The starting design was a 93-residue minibinder that rested its fourth helix against a Burkholderiales protein of the polyketide cyclase / dehydrase and lipid transport family. Every structure and every effect on binding described here came from computation, and none was measured.

Target sequence (possibly one domain of the protein): MAYFSHSILLNVGADKAWDALRDVGNLHTRLVRGFVVECEFDGSARLLTFANGVRTTERIVAISESNRRVSWSAISERIAHHNASAQVVPEGPGSCRFIWSVDVLPDSIAPSIEAMVQAGLQSIKLTLEQEGAV

Starting design: SYEDALEIVEEIEDHVEEKGYSDKLKKLVKKMKKRVKKGKSDPDLAEDALEIILALVQNGERGRAVMYAYLFNAAGVIDDEALKALLEIIESN

Predicted starting complex, target first:
């Protein structure tokens, strides 16, 4: 059973990062521009197209305003089990920490998913800290 | 691993062909693919990866460039020092 958690410091306020994260159907424009290139959201699940052409369905499990946290489960034939969460934690005025945690089976796919999580965190930083980032 | 590196290069090849990018970039990708198939040493593959990623940035594909940089690092094509340097270049361009 594989678990990992990674985070990145964002030089934007927690409210800005949370506003982008909670808008789960628009992550491709608001959270991870150029990393995810398409998103089709039906109110409960999102079909993502990643920049490398991979398509993945993600079921939104929870959106918690009080914890600034979203959790979801990715669905594909290579995944036996997946639960992920993203959480925004304030770290002073104008900055926050974006925390992305994953539980996944089988263990064999964890390195690939971990690499994508780390790349996604960098994309979040690029997206949120660029133009219109105030 | 060799298999992970080959998968990444094949995805890049498909993308570059689909976008109709320059013949120079297509040749870079085919060169790396051949080296991966031959089991070329890590220094040669790392240089190929860097050239391809920088070319993707020049074509306005920063998000994709970030994705492939991390995937190449996880596959062992580039080390952590090279990854850090690449991310700084991608961020500044």
């Amino acid at each position: 059973m594989a678990y990992f958690s990674h985070s990145i410091l964002l030089n934007v306020g927690a409210d800005k990062a949370w506003d982008a994260l909670r808008d789960v159907g628009n992550l491709h424009t608001r959270l991870v521009r150029g990393f995810v290139v398409e998103c089709e959201f039906d109110g409960s699940a999102r079909l993502l197209t990643f920049a490398n052409g991979v398509r993945t369905t993600e079921r939104i499990v929870a959106i918690s305003e009080s914890n600034r946290r979203v959790s979801w489960s990715a669905i594909s034939e290579r995944i036996a089990h997946h639960n992920a969460s993203a959480q925004v934690v304030p770290e002073g005025p104008g900055s926050c920490r974006f925390i992305w945690s994953v539980d996944v089976l089988p263990d064999s796919i964890a390195p690939s998913i971990e690499a994508m999580v780390q790349a996604g965190l960098q994309s979040i930083k690029l997206t949120l800290e660029q133009e219109g980032a105030v | 691993s060799y298999e992970d590196a080959l998968e990444i290069v094949e995805e890049i090849e498909d993308h570059v062909e689909e976008k109709g990018y320059s013949d120079k970039l297509k040749k870079l990708v085919k060169k790396m693919k051949k080296r991966v198939k031959k089991g070329k040493s890590d220094p040669d593959l790392a240089e190929d990866a860097l050239e391809i990623i920088l070319a993707l940035v020049q074509n306005g594909e920063r998000g994709r460039a970030v994705m492939y940089a991390y995937l190449f690092n996880a596959a062992g094509v580039i080390d952590d020092e090279a990854l850090k340097a690449l991310l700084e270049i991608i961020e500044s361009n």

The site combined a helical stretch of the target, which included A115, M116, Q118, A119 and Q122, with neighbouring loops carrying F35, A51 and N52. The binder's V66 lay against target A119 and Q122, its Y70 against Q118, A119 and Q122, and its L71 against M116. Binder M67 bridged the two parts of the site, touching target F35, F50, A51, N52 and M116, while binder R64 leaned on target A51 and hydrogen-bonded to its backbone. Each variant was built on the baseline, the best design up to that point, and compared with it.

The first variant combined V to A at position 66 with L to F at position 87, and its predicted grip on the target loosened greatly. V66 had rested on target A119 and Q122, while L87, on helix 5, had only grazed Q122. The variant could not be placed reliably on the target. Alanine may have left a gap, or phenylalanine may have crowded the edge of the site.

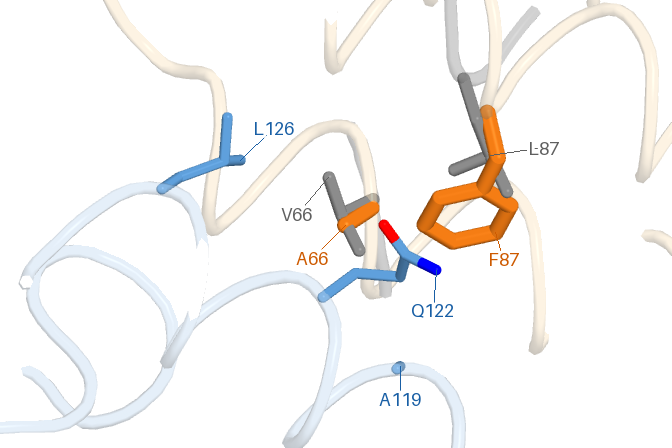
V to A at position 66 and L to F at position 87 near target A119, Q122 and L126, with old side chains in gray, new ones in orange and target residues in blue. Only one of the repeated predictions is pictured each time, with dashes for its possible hydrogen bonds; the discussion ignores those that don't recur across predictions.

Checked in silico, E to Y at position 11 with V to W at position 66 looked like a major downgrade. E11, on helix 1, had just brushed target N52. No dependable binding position emerged. Tryptophan was plausibly too bulky for the space valine had filled against the target helix, although the tyrosine could also have contributed.

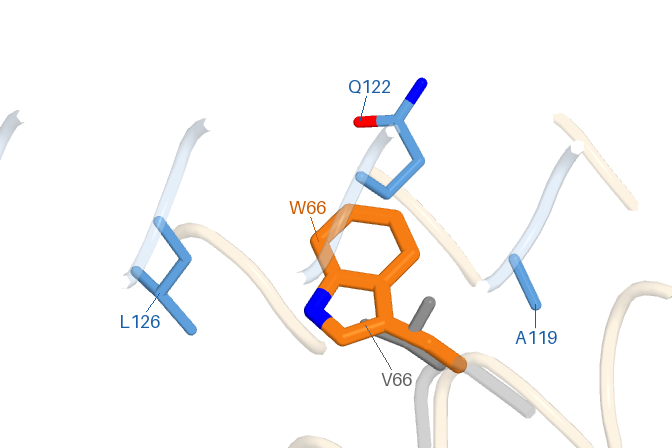
V to W at position 66 near target A119, Q122 and L126.

With R to Q at position 64 and Y to E at position 70, predicted binding deteriorated. The edits replaced the arginine that bonded to target A51 and the ring that covered target Q118, A119 and Q122, and the resulting placement was uncertain. Glutamate offers little nonpolar surface and is costly to bury, so it probably suited that uncharged patch poorly.

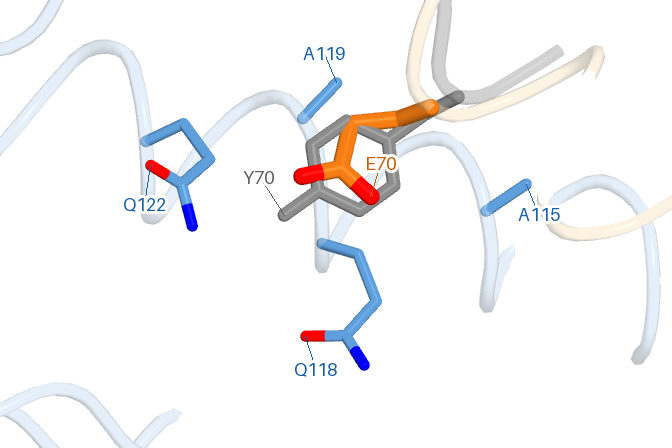
Y to E at position 70 near target A115, Q118, A119 and Q122.

Carrying K to F at position 19, V to L at position 66 and M to I at position 67, the binder was predicted to attach much more firmly. L66 met target Q122 and S123, where valine had met A119 and Q122. I67 gave up target F50 but held F35, A51, N52 and M116. Binder Y70 and L71 both reached target A115, and binder E11 gained a hydrogen bond to target N52. Position 19 had no lasting contact before or after. Leucine's longer reach and isoleucine's lower flexibility may have seated the helix better, but no edit could be credited alone. All three entered the baseline.

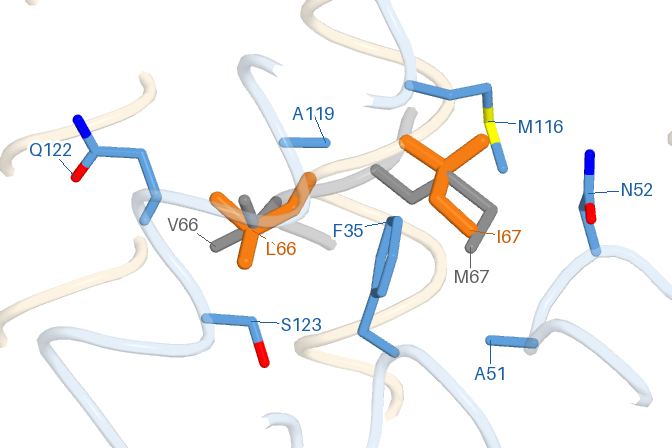
M to I at position 67 and V to L at position 66 among target F35, A51, N52, M116, A119, Q122 and S123.

In the variant with G to Y at position 63 and Y to H at position 70, the modelled interaction was weakened. G63 had only skimmed the target's loops, whereas Y63 spread over target R33, G34, F35, S123 and L126. H70 kept target A115, Q118 and A119 and formed a hydrogen bond to Q122, and binder L66 picked up target A119. The added contacts did not explain the loss; perhaps tyrosine strained a tight space, or the smaller, more polar histidine covered its patch less well.

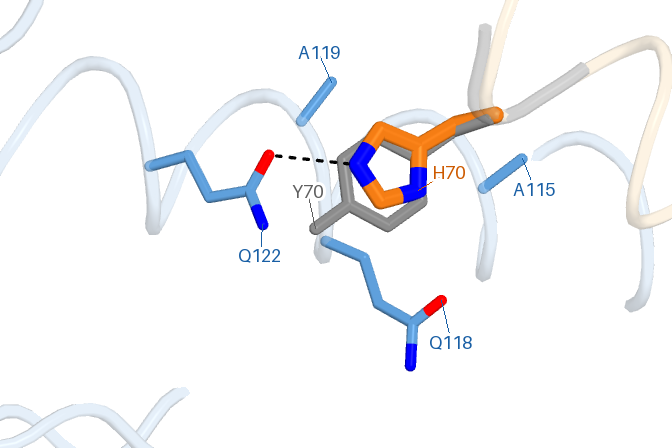
Y to H at position 70 beside target A115, Q118, A119 and Q122.

Together, R to H at position 64 and I to V at position 67 sharply lowered predicted binding. R64 had bonded to the backbone of target A51, and I67 had sat among target F35, A51, N52 and M116. With no trustworthy model of the complex, either the loss of arginine or the shortening of a central hydrophobic side chain could have been responsible.

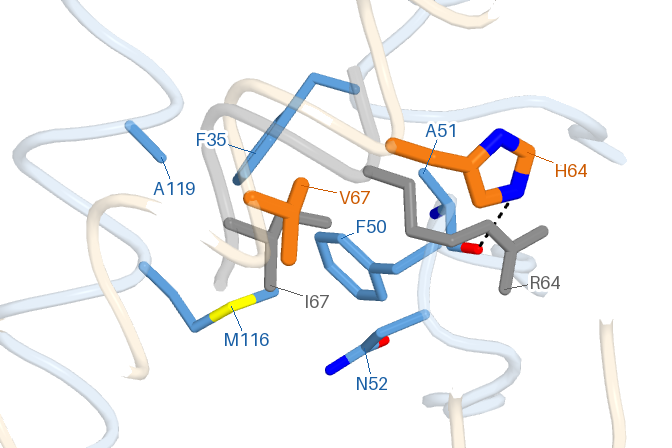
I to V at position 67 and R to H at position 64 near target F35, F50, A51, N52 and M116.

Three edits came next, G to S at position 63, L to A at position 66 and L to F at position 87, and the computed grip loosened considerably. L66 had contacted target Q122 and S123, and L87 had contacted Q122. As in the earlier pairing of A66 with F87, no convincing placement was found, which suggested that this pair fitted the target helix badly, whatever the serine did.

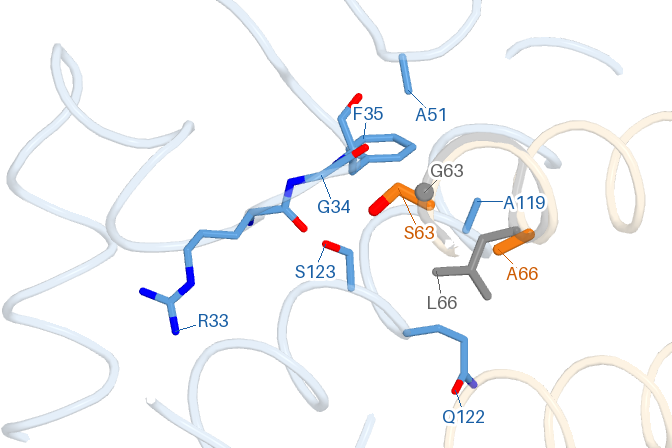
L to A at position 66 and G to S at position 63, laid onto the baseline's pose, near target G34, F35, A119, Q122 and S123.

A variant with E to A at position 11, I to M at position 67 and I to L at position 78 looked like a downgrade in silico. A11 still touched target N52 but could not hydrogen-bond to it. M67 recovered target F50, binder L66 reached target L126, and binder L71 shifted from target A115 to M116. Binder position 78 stayed off the interface. The lost bond or methionine's flexibility may have outweighed the extra packing.

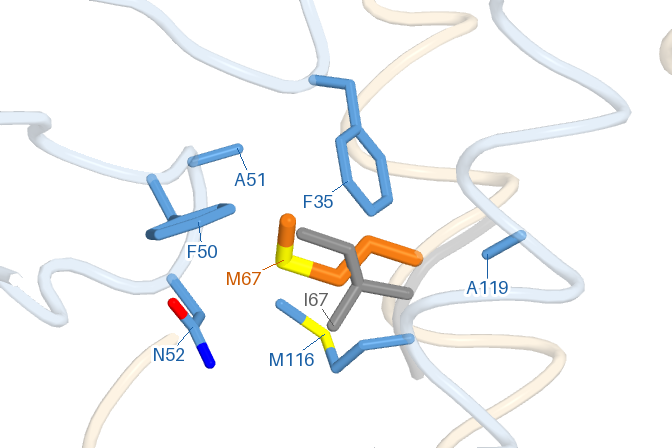
I to M at position 67 among target F35, F50, A51, N52 and M116.

With K to E at position 40 and R to H at position 64, predicted binding improved. H64 lacked arginine's backbone hydrogen bond but lay against both target A51 and N52. Binder H15 moved onto target N52 as binder E11 left it, and position 40, in a loop, made no regular contact in either form. A compact ring may have suited the target loop, though the charge reversal could have helped too. Both edits joined the baseline, and in hindsight V67 became the likelier problem in the earlier H64 variant.

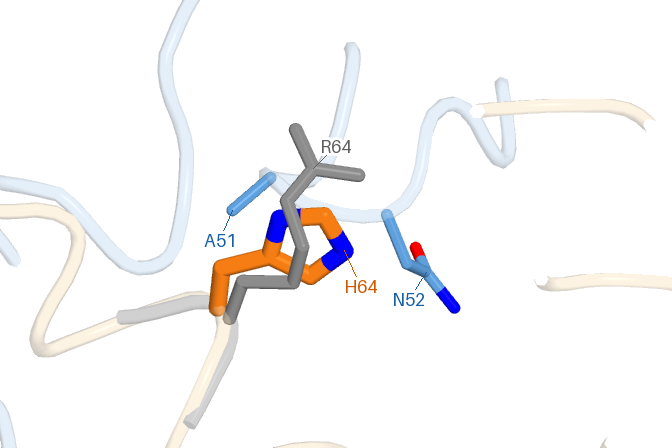
R to H at position 64 beside target A51 and N52.

Carrying I to N at position 67 and Y to N at position 70, the binder was expected to attach far less firmly. The old side chains had covered target F35 and M116 and much of the helical face from A115 to Q122. The variant found no reliable position, as might be expected when small polar amides replace the nonpolar centre of an interface.

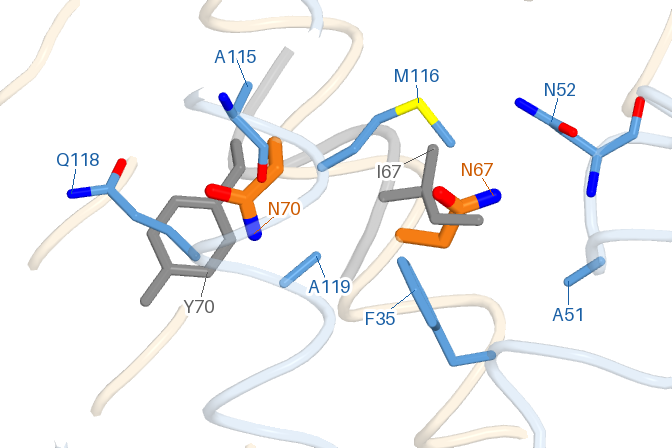
I to N at position 67 and Y to N at position 70 near target F35, A115, M116, Q118 and A119.

In the variant with E to I at position 11 and L to I at position 66, the predicted interaction was greatly weakened. In this baseline E11 formed a salt bridge with target R78, and L66 touched target A119, Q122 and S123. The new contacts could not be established with confidence. Isoleucine cannot pair with a charge, and at position 66 its branch next to the backbone may have fitted less well than leucine's more distant one.

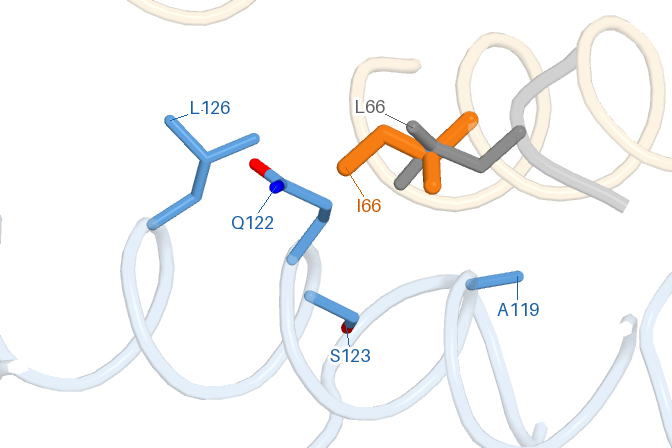
L to I at position 66 near target A119, Q122, S123 and L126.

The combination of R to E at position 62, H to Q at position 64 and I to V at position 67 lowered computed binding steeply. R62 had lain on target L126 and hydrogen-bonded to Q130, and the shorter glutamate did neither. Q64 lost target N52, V67 lost target A51, and the salt bridge from binder E7 to target R78 disappeared. Contact thinned at every edited position, so the cost may have been shared.

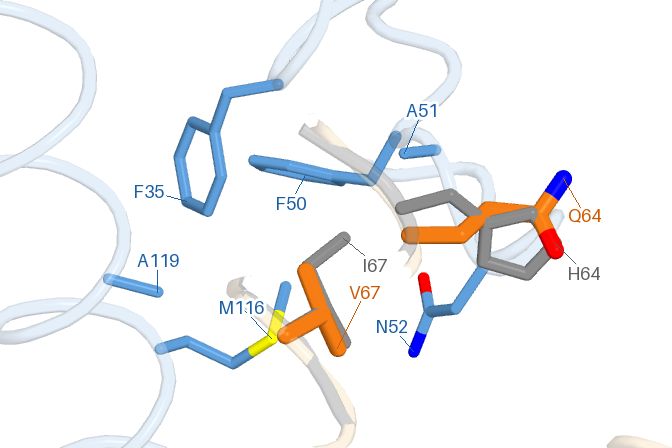
I to V at position 67 and H to Q at position 64 near target F35, A51, N52 and M116.

After I to L at position 8 and G to S at position 63, the modelled grip became much looser. Position 8 stayed clear of the target. S63 hydrogen-bonded to the backbone of target G34 and F35, and binder Y70 gained a bond to target Q122, but binder L66 lost target S123. Even a small side chain at position 63 may have disturbed the close approach that glycine allowed.

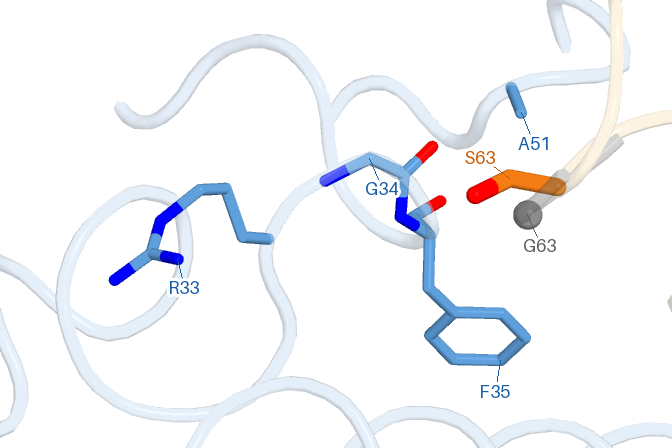
G to S at position 63 beside target R33, G34, F35 and A51.

In silico, E to D at position 11 with L to V at position 87 looked like a severe downgrade. D11 kept the negative charge but lost the salt bridge to target R78 and only brushed target N52, probably because it was one carbon shorter. V87 still touched target Q122, as leucine had, although the smaller side chain may have filled the space less well.

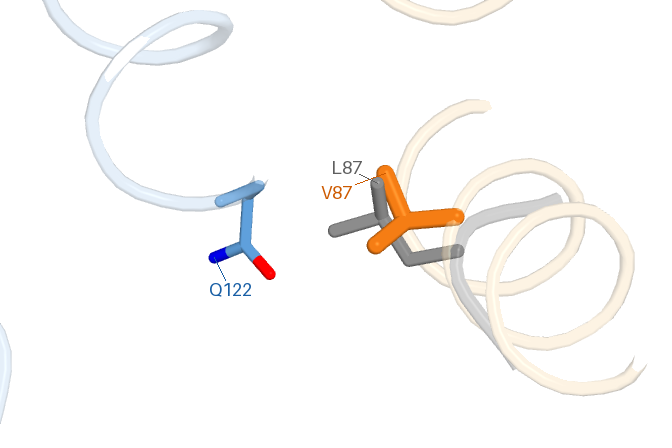
L to V at position 87 beside target Q122.

For I to T at position 67 with Y to N at position 70, predicted binding deteriorated badly. No credible arrangement replaced the old packing on target F35, M116 and the surrounding helical surface. Threonine is branched like isoleucine but smaller and polar, so shape of branching was apparently not enough, at least with the aromatic ring also gone.

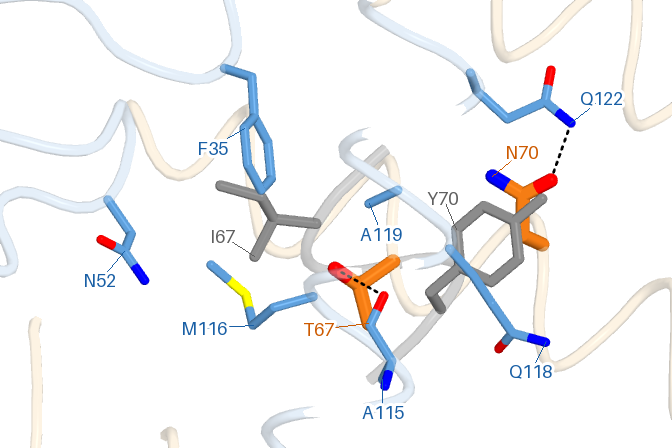
I to T at position 67 and Y to N at position 70 near target F35, N52, A115, M116 and Q122.

Carrying I to L at position 8 and D to K at position 14, the binder was predicted to attach more firmly. Neither helix 1 position had a persistent target contact before or after, so the contacts did not explain the gain; an effect on the binder's own packing or charge was possible. Both edits passed into the baseline. Since L8 was tolerated here, S63 was probably the liability in their earlier pairing.

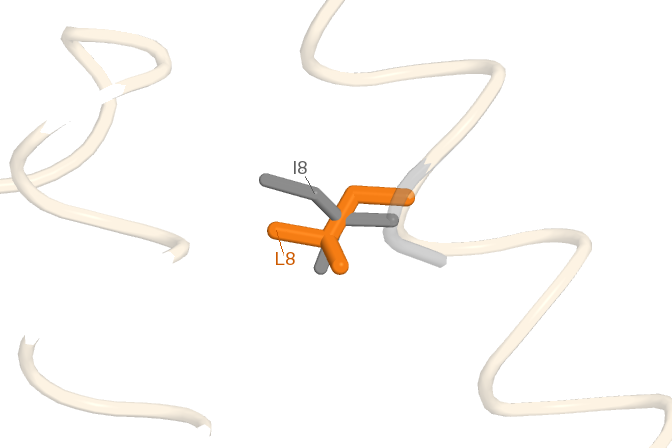
I to L at position 8, with no target residue close enough to be drawn.

With E to S at position 11, L to I at position 25 and I to F at position 52, the computed interaction was heavily weakened. S11 gave up glutamate's now faint contact with target R78, and binder L87 came off target Q122. Binder positions 25 and 52, on helices 2 and 3, did not engage the target, so any harm there presumably came through the binder's fold.

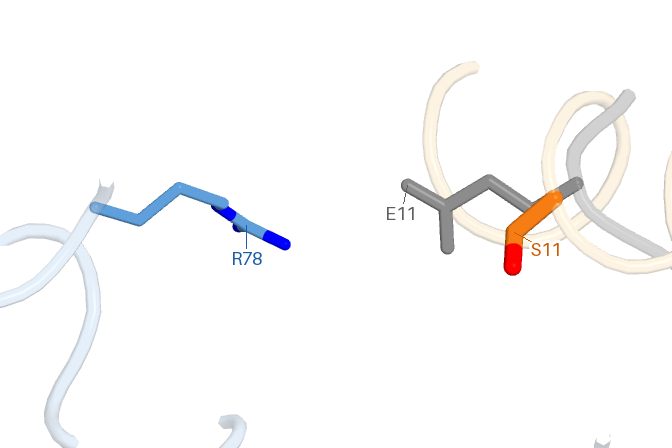
E to S at position 11 near target R78.

Here H to I at position 64, L to I at position 66 and Y to M at position 70 lowered predicted binding by a wide margin. I64 and M70 touched the same target residues as their predecessors, while I66 traded target S123 for A119, as the starting valine had been placed. Such similar contacts explained little, but flat rings may have fitted better than aliphatic chains, and leucine's reach may have been missed.

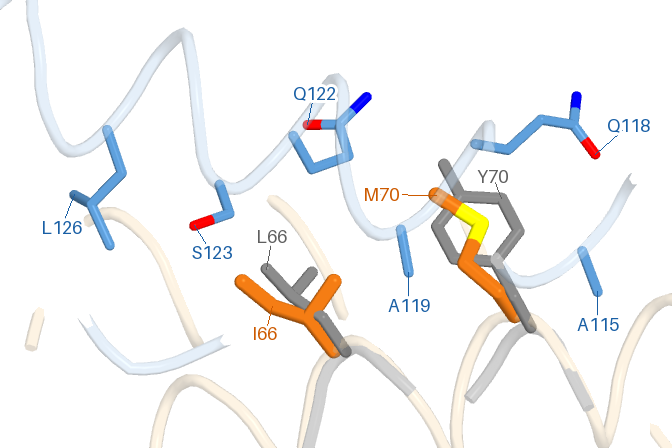
Y to M at position 70 and L to I at position 66 along target A115, Q118, A119, Q122, S123 and L126.

With E to S at position 11 and H to F at position 15, the predicted grip loosened. S11 again made no lasting contact. F15 lay against target N52 and G53, but it could not make the hydrogen bond that H15 had made to the N52 backbone. That bond may have been worth more than the added surface, although the serine's share was unknown.

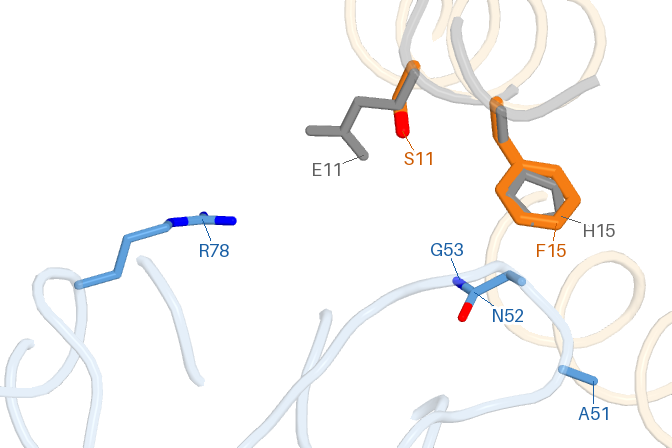
H to F at position 15 and E to S at position 11 near target A51, N52, G53 and R78.

The best design overall was the baseline that carried L8, K14, F19, E40, H64, L66 and I67. It was predicted to bind far better than the starting design, and its interface was modelled with confidence.

Final design: SYEDALELVEEIEKHVEEFGYSDKLKKLVKKMKKRVKKGESDPDLAEDALEIILALVQNGERGHALIYAYLFNAAGVIDDEALKALLEIIESN

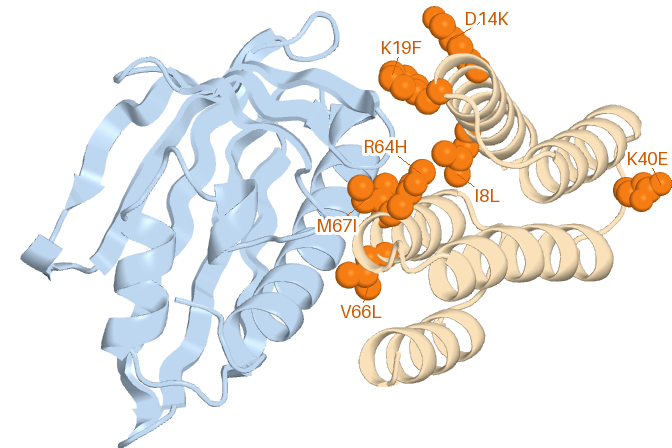
The whole final complex, with the target in pale blue, the binder in pale orange and the side chains that differ from the start as orange spheres.

For this target, the predictions favored a closely fitted, largely nonpolar face on helix 4: isoleucine at position 67 between target F35, A51, N52 and M116, leucine at 66 against target Q122 and S123, and tyrosine at 70 across target A115, Q118, A119 and Q122. Around that centre they favored glycine at 63, histidine at 64 on the target's A51 and N52 loop, and histidine at 15 to bond to the N52 backbone. Binder Y68, L71, L87 and E91 completed the rim on target N52, S112, Q122 and L126, respectively. Glutamate at 11 and arginine at 62 also seemed worth keeping.

The predictions went against variants with a side chain at 63, alanine, tryptophan or isoleucine at 66, a smaller or polar residue at 67, or any tested replacement for Y70 or L87. Because edits always came in groups, each of these preferences remained an inference, and extra contacts or hydrogen bonds alone were no guarantee of better predicted binding.